Side-chain changes in a minibinder against bacterial arsenate reductase

The binder covered a surface of bacterial arsenate reductase made mostly of loops, with a short stretch of helix, where nonpolar side chains lay alongside acidic and other polar ones.

Target sequence: MKNILVLCTGNSCRSQIAEGYLRHFAGDKATIYSAGIETHGVNPKAIQVMAEDGIDISKHTSNNVDEYVGIPFDYVITVCDNAKENCPYFPTNAEKFHHNFPDPARAQGSPDEVMNEFRRVRDMIKEWSASFVAEHLKD

Starting binder, 63 residues: MLSKEELEELYEKLKEMEKKGKASKTAKEYFRMYFRLYELVKNGEAEEYLLQMLAEFIIKIFL

Modelled complex:
């Protein structure tokens, strides 16, 4: 059983979506945690688009990285966009992974256009999460 | 590698920077992590090498 921490800046959208899919795909192979450095609570649009794909994240909490400092993780994953934001630093000996995802909270346009961006980023994270579990959580 | 005394000196320096308004919002978040990890290590609840890593990051990025 692996302990996995997923980080983004706010822990409201991308890392919450990733936590949901990683937990779904990993099952009992891993315990999944998520956190951010500047937390704002879980974004309702993230909850909505995950529910559209059958995954309930409404009970997730938005957690600050300081809650998890000192805990020995096996894997630490950052999912922020390094080109457009400062990804969190986390002191760890864990194996580190990174994948850039656009921040859907920055989407502009009509309500429908914003929701479509959330769905697009959700699908990117879903695909990445499935590949990650298949490669790194083998039995 | 910082000595025990250097890690404590850093703790006090970061506290003073906060008091004097010399820390950005982002810096304050990392200072809080340092204070928490420092106490965990002092109490035997976390490994010192994690505190060393965080100290080096703070010194390099914010000091």

Helix 2 of the binder ran past target I37, E38, V65, D66 and V69, while helix 3 lay mainly against the target loop from Y89 to N93. All structures were computed, and every statement about binding is a prediction drawn from a modeled interface, with nothing measured. Each mutant was made from, and compared with, the best design so far, called the template.

(1) The change E29N replaced a helix 2 glutamate that rested against target I37. It was expected to help, and the mutant became the template. N29 kept that contact and added a hydrogen bond to the backbone of target I37. The shorter, neutral amide probably suited this loop because it can both donate and accept hydrogen bonds.

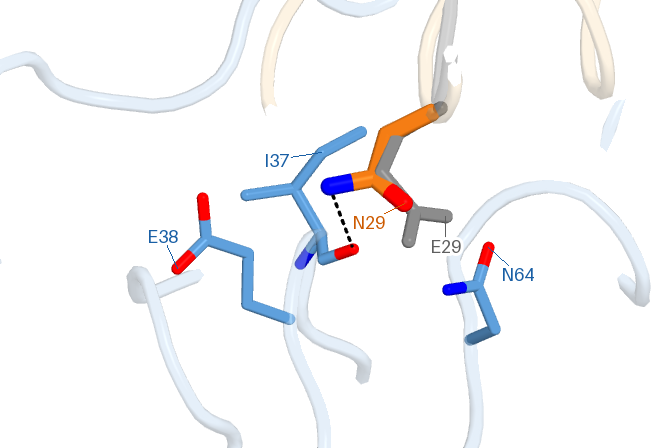
E29N near target I37, E38 and N64, with the old side chain in gray, the new one in orange and target residues in blue. Only one of the repeated predictions is pictured each time, with dashes for its possible hydrogen bonds; the description keeps to bonds found in a majority of the models.

(2) L37F, L50Y and F57Y together altered binder residues that touched target V69, T92 and Y89, respectively. The combination was expected to hurt and was dropped. F37 additionally reached target P91, Y50 spread over P91, T92 and N93, and Y57 stayed on Y89. The added bulk may have fitted poorly despite the wider contact, but this mutant could not show which change was responsible.

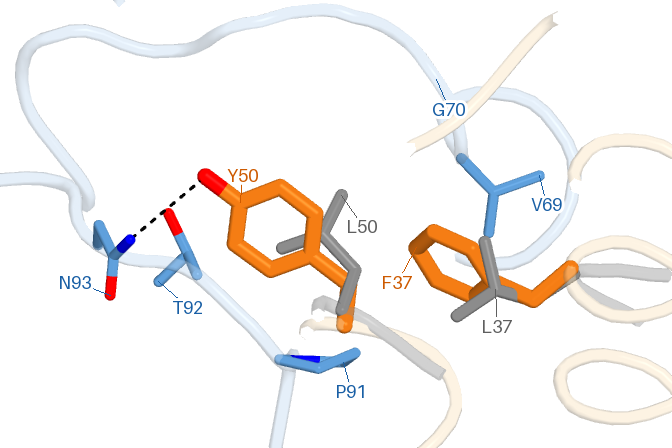
L50Y and L37F with target V69, G70 and P91 to N93.

(3) In helix 3, M53I exchanged a methionine that lay against target P91 and T92. This was expected to hurt binding, so methionine stayed. I53 touched only P91, suggesting that a shorter, branched side chain could not follow the target loop as far.

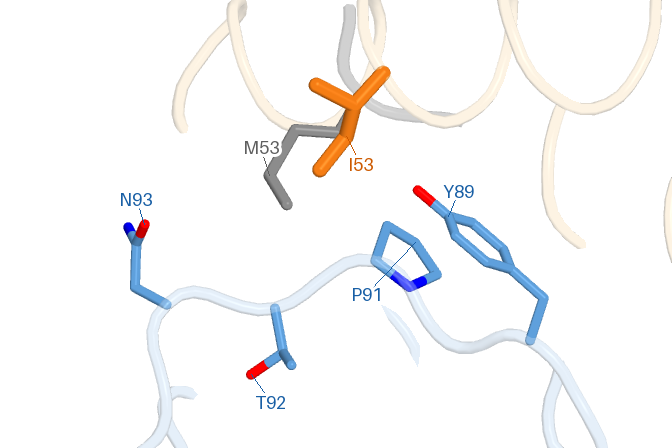
M53I beside target Y89, P91, T92 and N93.

(4) L40Y, L50P and L54F replaced three binder leucines, the first touching target V69, the second T92, and the third Y89 and P91. The set was expected to hurt greatly and was discarded. Y40 added target G70, P50 added P91 and N93, and F54 kept the same partners. Elsewhere, binder M33 gained target F90 and binder L37 gained P91, which binder M53 lost. Proline may have strained helix 3, or the rings may have crowded the interface; their effects were not separated.

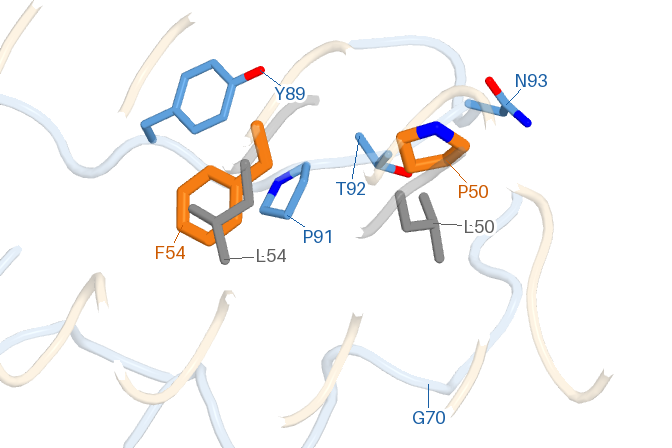
L50P and L54F with target G70, Y89 and P91 to N93.

(5) Y49S removed a helix 3 tyrosine that leaned on target N93 and hydrogen-bonded to it. The change was expected to help and was carried forward. In this model S49 only grazed N93, so the contacts did not explain the gain.

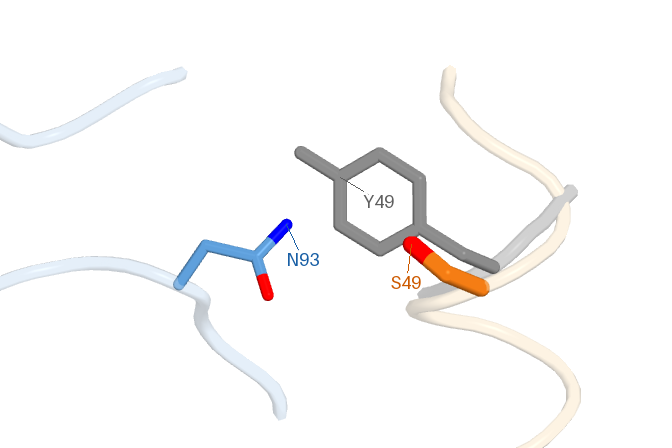
Y49S next to target N93.

(6) L50Y was tested alone, at a binder leucine that now touched target P91 and T92. Binding was expected to stay about the same, and the template kept leucine. Y50 held both contacts and extended to target G70 and N93. The site apparently had room for a ring but gained little from one.

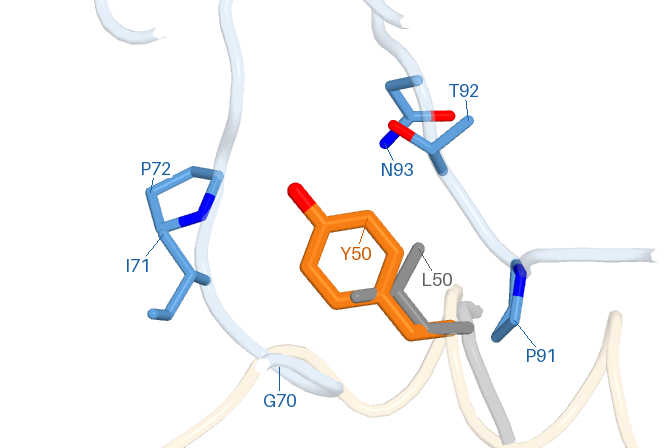
L50Y between target G70 to P72 and P91 to N93.

(7) The next mutant combined L14V, Y34F and F57Y. Binder L14 and Y34 had no lasting contact with the target, whereas F57 lay against target Y89. Together the changes were expected to help, and all three entered the template. V14 and F34 remained off the interface and Y57 remained on Y89, while binder M33 gained target F90 and binder L50 gained target G70. The helices may have settled differently, although no single change could be credited.

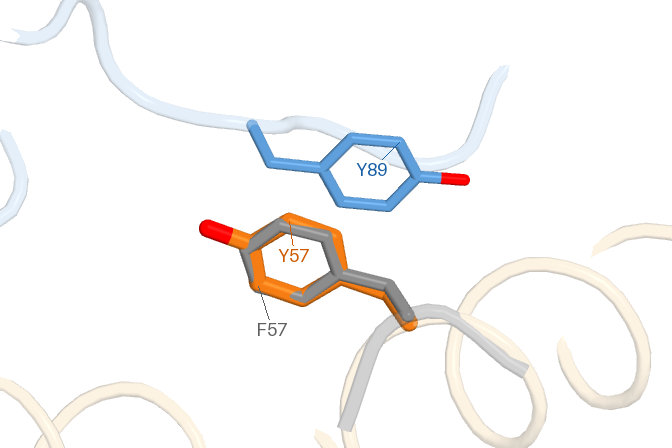
F57Y beside target Y89.

(8) Y57L put leucine in place of the binder tyrosine resting on target Y89. It was expected to hurt severely, and tyrosine was retained. L57 still touched Y89, but the backbone hydrogen bond linking binder M53 with that residue disappeared. A broad aromatic ring at position 57 probably helped hold Y89 in place for that bond.

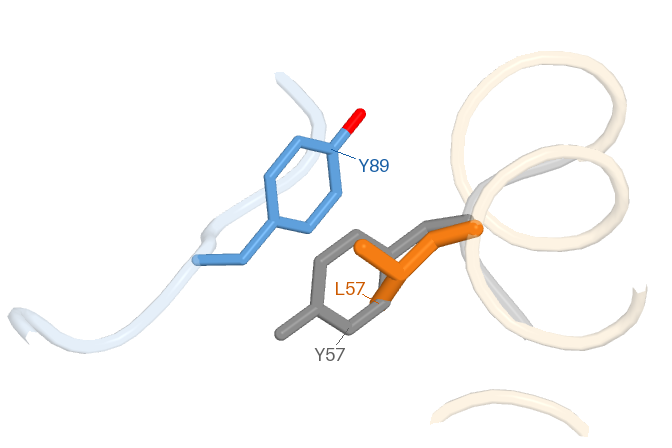
Y57L beside target Y89.

(9) M33W enlarged a helix 2 methionine nestled among target V65, D66, V69, F90 and P91. Expected to hurt greatly, the change was rejected. W33 kept these neighbors and hydrogen-bonded to D66, binder K25 formed a salt bridge with target E38, and binder L37 reached target P91. However, binder T26 lost its hydrogen bond to E38, and binder N29 lost both its bond and its packing with target I37. The rigid indole likely displaced that part of the helix.

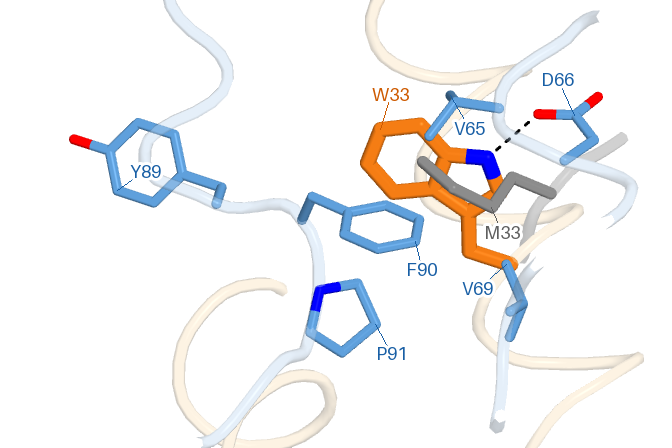
M33W among target V65, D66, V69 and Y89 to P91.

(10) M33R, E47D and L50F changed that same methionine, a binder loop glutamate hydrogen-bonded to target N93, and the leucine on target G70, P91 and T92. The trio was expected to hurt badly and was not kept. The binder could not be placed reliably on the target, leaving its contacts unknown. A charge in the largely nonpolar site of M33 was one plausible cause, but it was not tested alone.

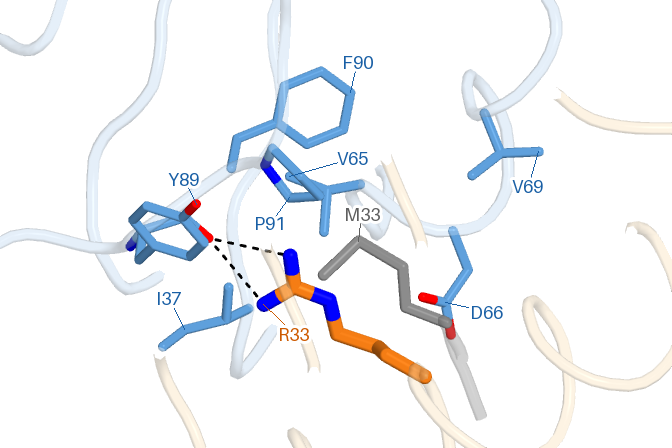
M33R with target I37, V65, D66, V69 and Y89 to P91.

(11) L50E introduced an acid where the binder leucine met target G70, P91 and T92. It was expected to hurt, and the template stood. E50 gained target N93, including a hydrogen bond to its backbone, but left G70, and binder L40 came away from target V69. Since tyrosine had been tolerated here, the cost probably lay in partly burying a charge.

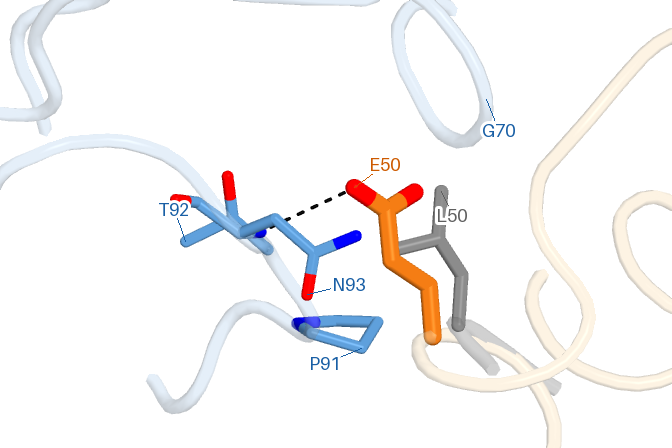
L50E with target G70 and P91 to N93.

(12) On its own, E47D shortened the binder glutamate that hydrogen-bonded to target N93. It was expected to make little difference and was not adopted. D47 hardly reached N93, which suggested that this bond contributed little.

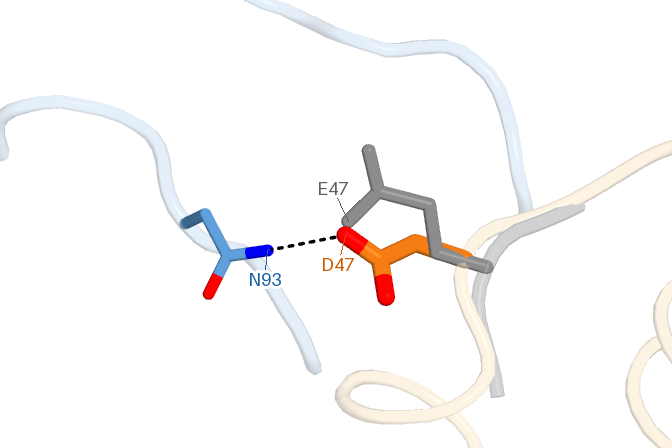
E47D near target N93.

(13) E56K reversed the charge of a helix 3 residue with no stable target contact. No appreciable effect on binding was expected, and glutamate stayed. K56 also found no partner on the target, which probably explained the tolerance.

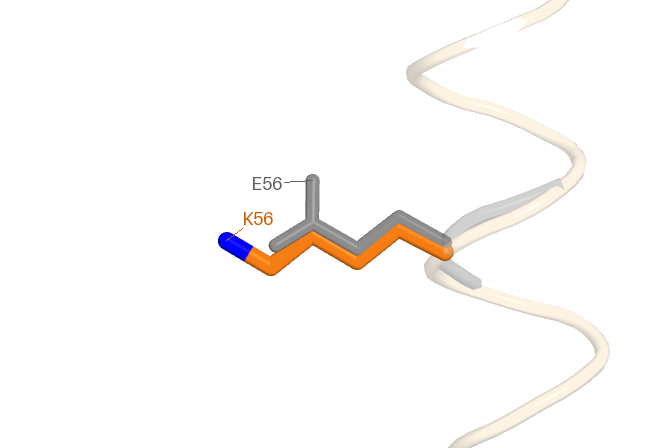
E56K, with no target residue near enough to be drawn.

(14) L40S placed a small polar residue where a helix 2 leucine touched target V69. This was expected to hurt and was set aside. S40 made no lasting target contact, although binder R36 gained a salt bridge with target D66. That ion pair apparently could not make up for the lost nonpolar cover over V69.

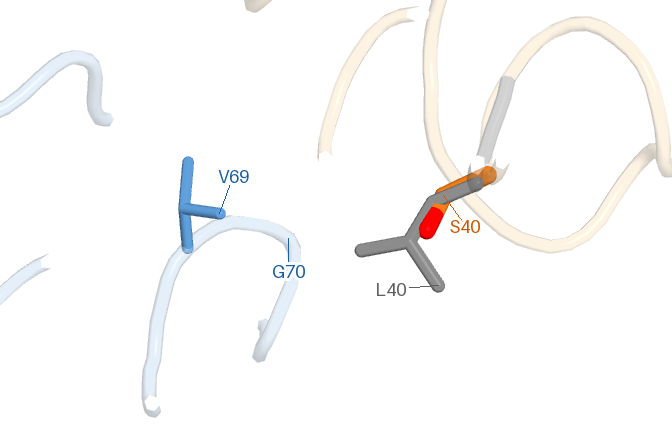
L40S near target V69 and G70.

(15) V14A trimmed a helix 1 residue that lay off the interface. The change was expected neither to help nor to hurt, so valine remained. A14 likewise had no regular contact with the target, and the size difference seemed unimportant there.

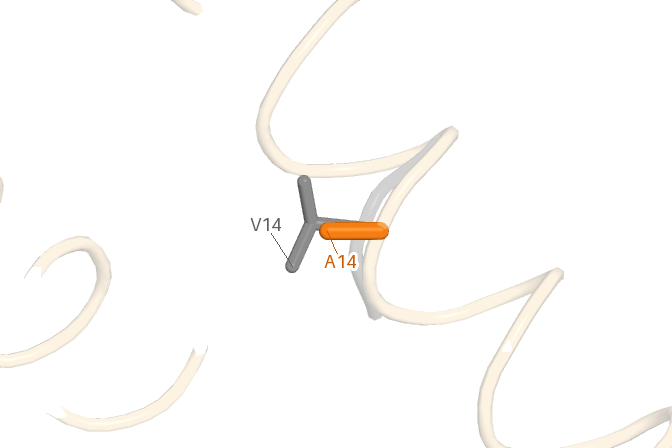
V14A, with no target residue within drawing range.

(16) Y30V replaced a helix 2 tyrosine that contacted target I37 and Y89 and hydrogen-bonded to the Y89 backbone. The change was expected to hurt, and it was dropped. V30 no longer engaged the target, binder T26 lost its bond to target E38, and binder L40 and L50 lost target V69 and P91, respectively. New contacts from binder K25, N29 and M33 to target E38, N64 and Y89, in that order, did not compensate. Valine was presumably too short to bridge the two target loops, and it lacked the hydroxyl.

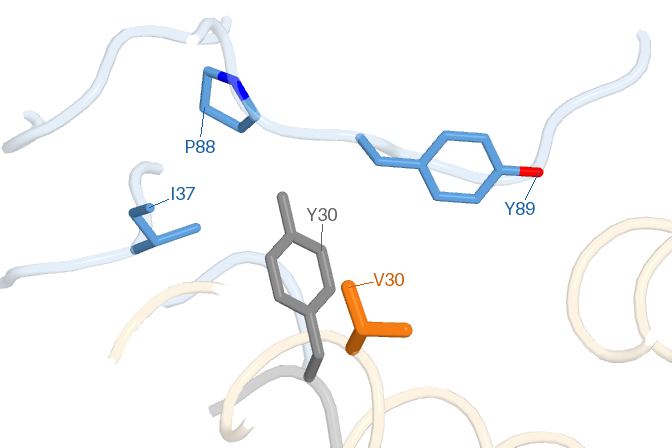
Y30V with target I37, P88 and Y89.

(17) R32S, M33F and M53T were made together. Binder R32 had formed a salt bridge with target D66, M33 had occupied the site around target V65, V69 and F90, and M53 had engaged target Y89, P91 and T92. The changes were expected to hurt greatly, and none was kept. No dependable model of the complex emerged. Disturbing both contact helices at once may have been too much, but the loss could not be apportioned.

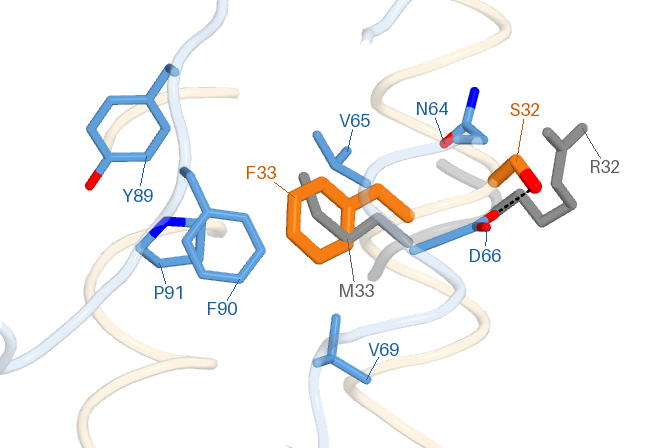
M33F and R32S with target N64 to D66, V69 and Y89 to P91.

(18) L37F alone enlarged a helix 2 leucine that sat against target V69. It was expected to hurt sharply, and leucine was kept. F37 touched both V69 and P91 of the target, but binder L50 lost target G70, and binder M53 lost T92 and its backbone hydrogen bond with Y89. The ring probably acted as a wedge, shifting helix 3 on the target loop. It may also have contributed to the loss in mutant 2.

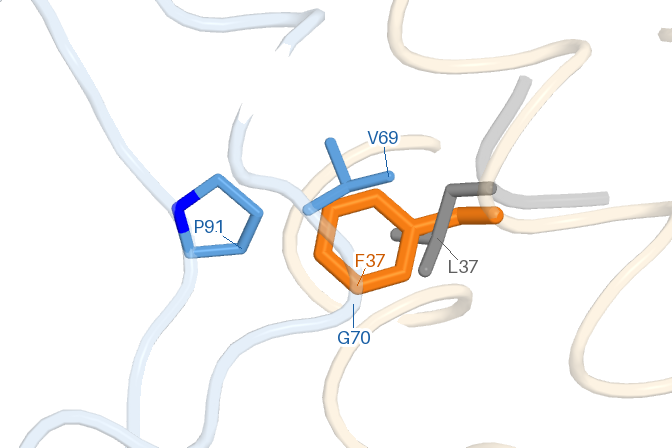
L37F with target V69, G70 and P91.

(19) R36K swapped a helix 2 arginine lying on target V69 for another basic residue. Binding was expected to be essentially unchanged, and arginine remained. K36 instead contacted target D66 and formed a salt bridge with it, apparently an even trade.

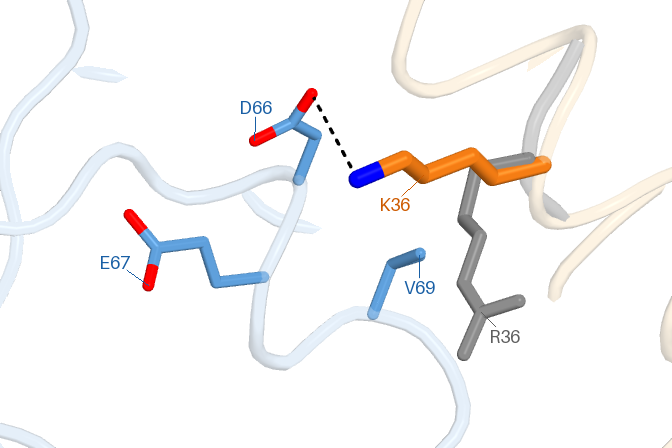
R36K near target D66, E67 and V69.

The best design overall was mutant 7, which carried L14V, E29N, Y34F, Y49S and F57Y. It was predicted to bind far better than the starting binder, and its interface was modeled with confidence. In that model, binder S49 did form a hydrogen bond with target N93.

Final binder: MLSKEELEELYEKVKEMEKKGKASKTAKNYFRMFFRLYELVKNGEAEESLLQMLAEYIIKIFL

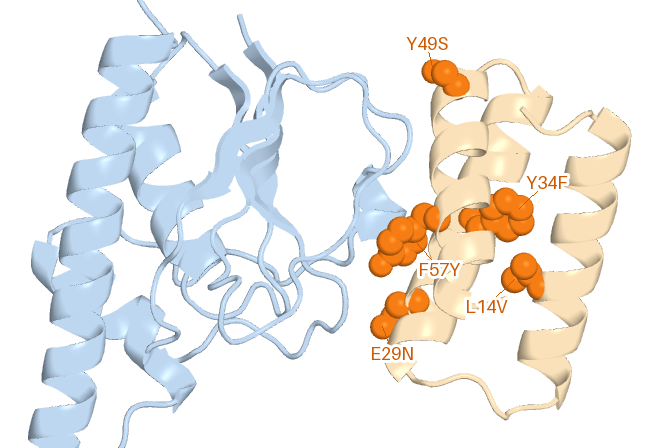
The whole final complex, with the target in pale blue, the binder in pale orange and side chains that differ from the start as orange spheres.

Overall, the predictions favored a closely fitted nonpolar face over target V69 and Y89 to P91. On binder helix 2, this meant a flexible methionine at 33, leucines at 37 and 40, and a tyrosine at 30 to span target I37 and Y89. On helix 3, it meant a long, unbranched side chain at 53, an aromatic ring at 57 and an uncharged residue such as leucine or tyrosine at 50. At the polar edge, asparagine at binder position 29 was preferred to glutamate, and serine at 49 to tyrosine. Binder T26, R32 and L54 also contacted the target, but none was changed in isolation, while positions 14, 36, 47 and 56 tolerated the single changes tried.

The predictions disfavored tryptophan at binder position 33, phenylalanine at 37, an acid at 50, and less reach at 30, 40, 53 or 57. A new hydrogen bond or salt bridge was generally not expected to pay off when it came at the expense of the existing fit.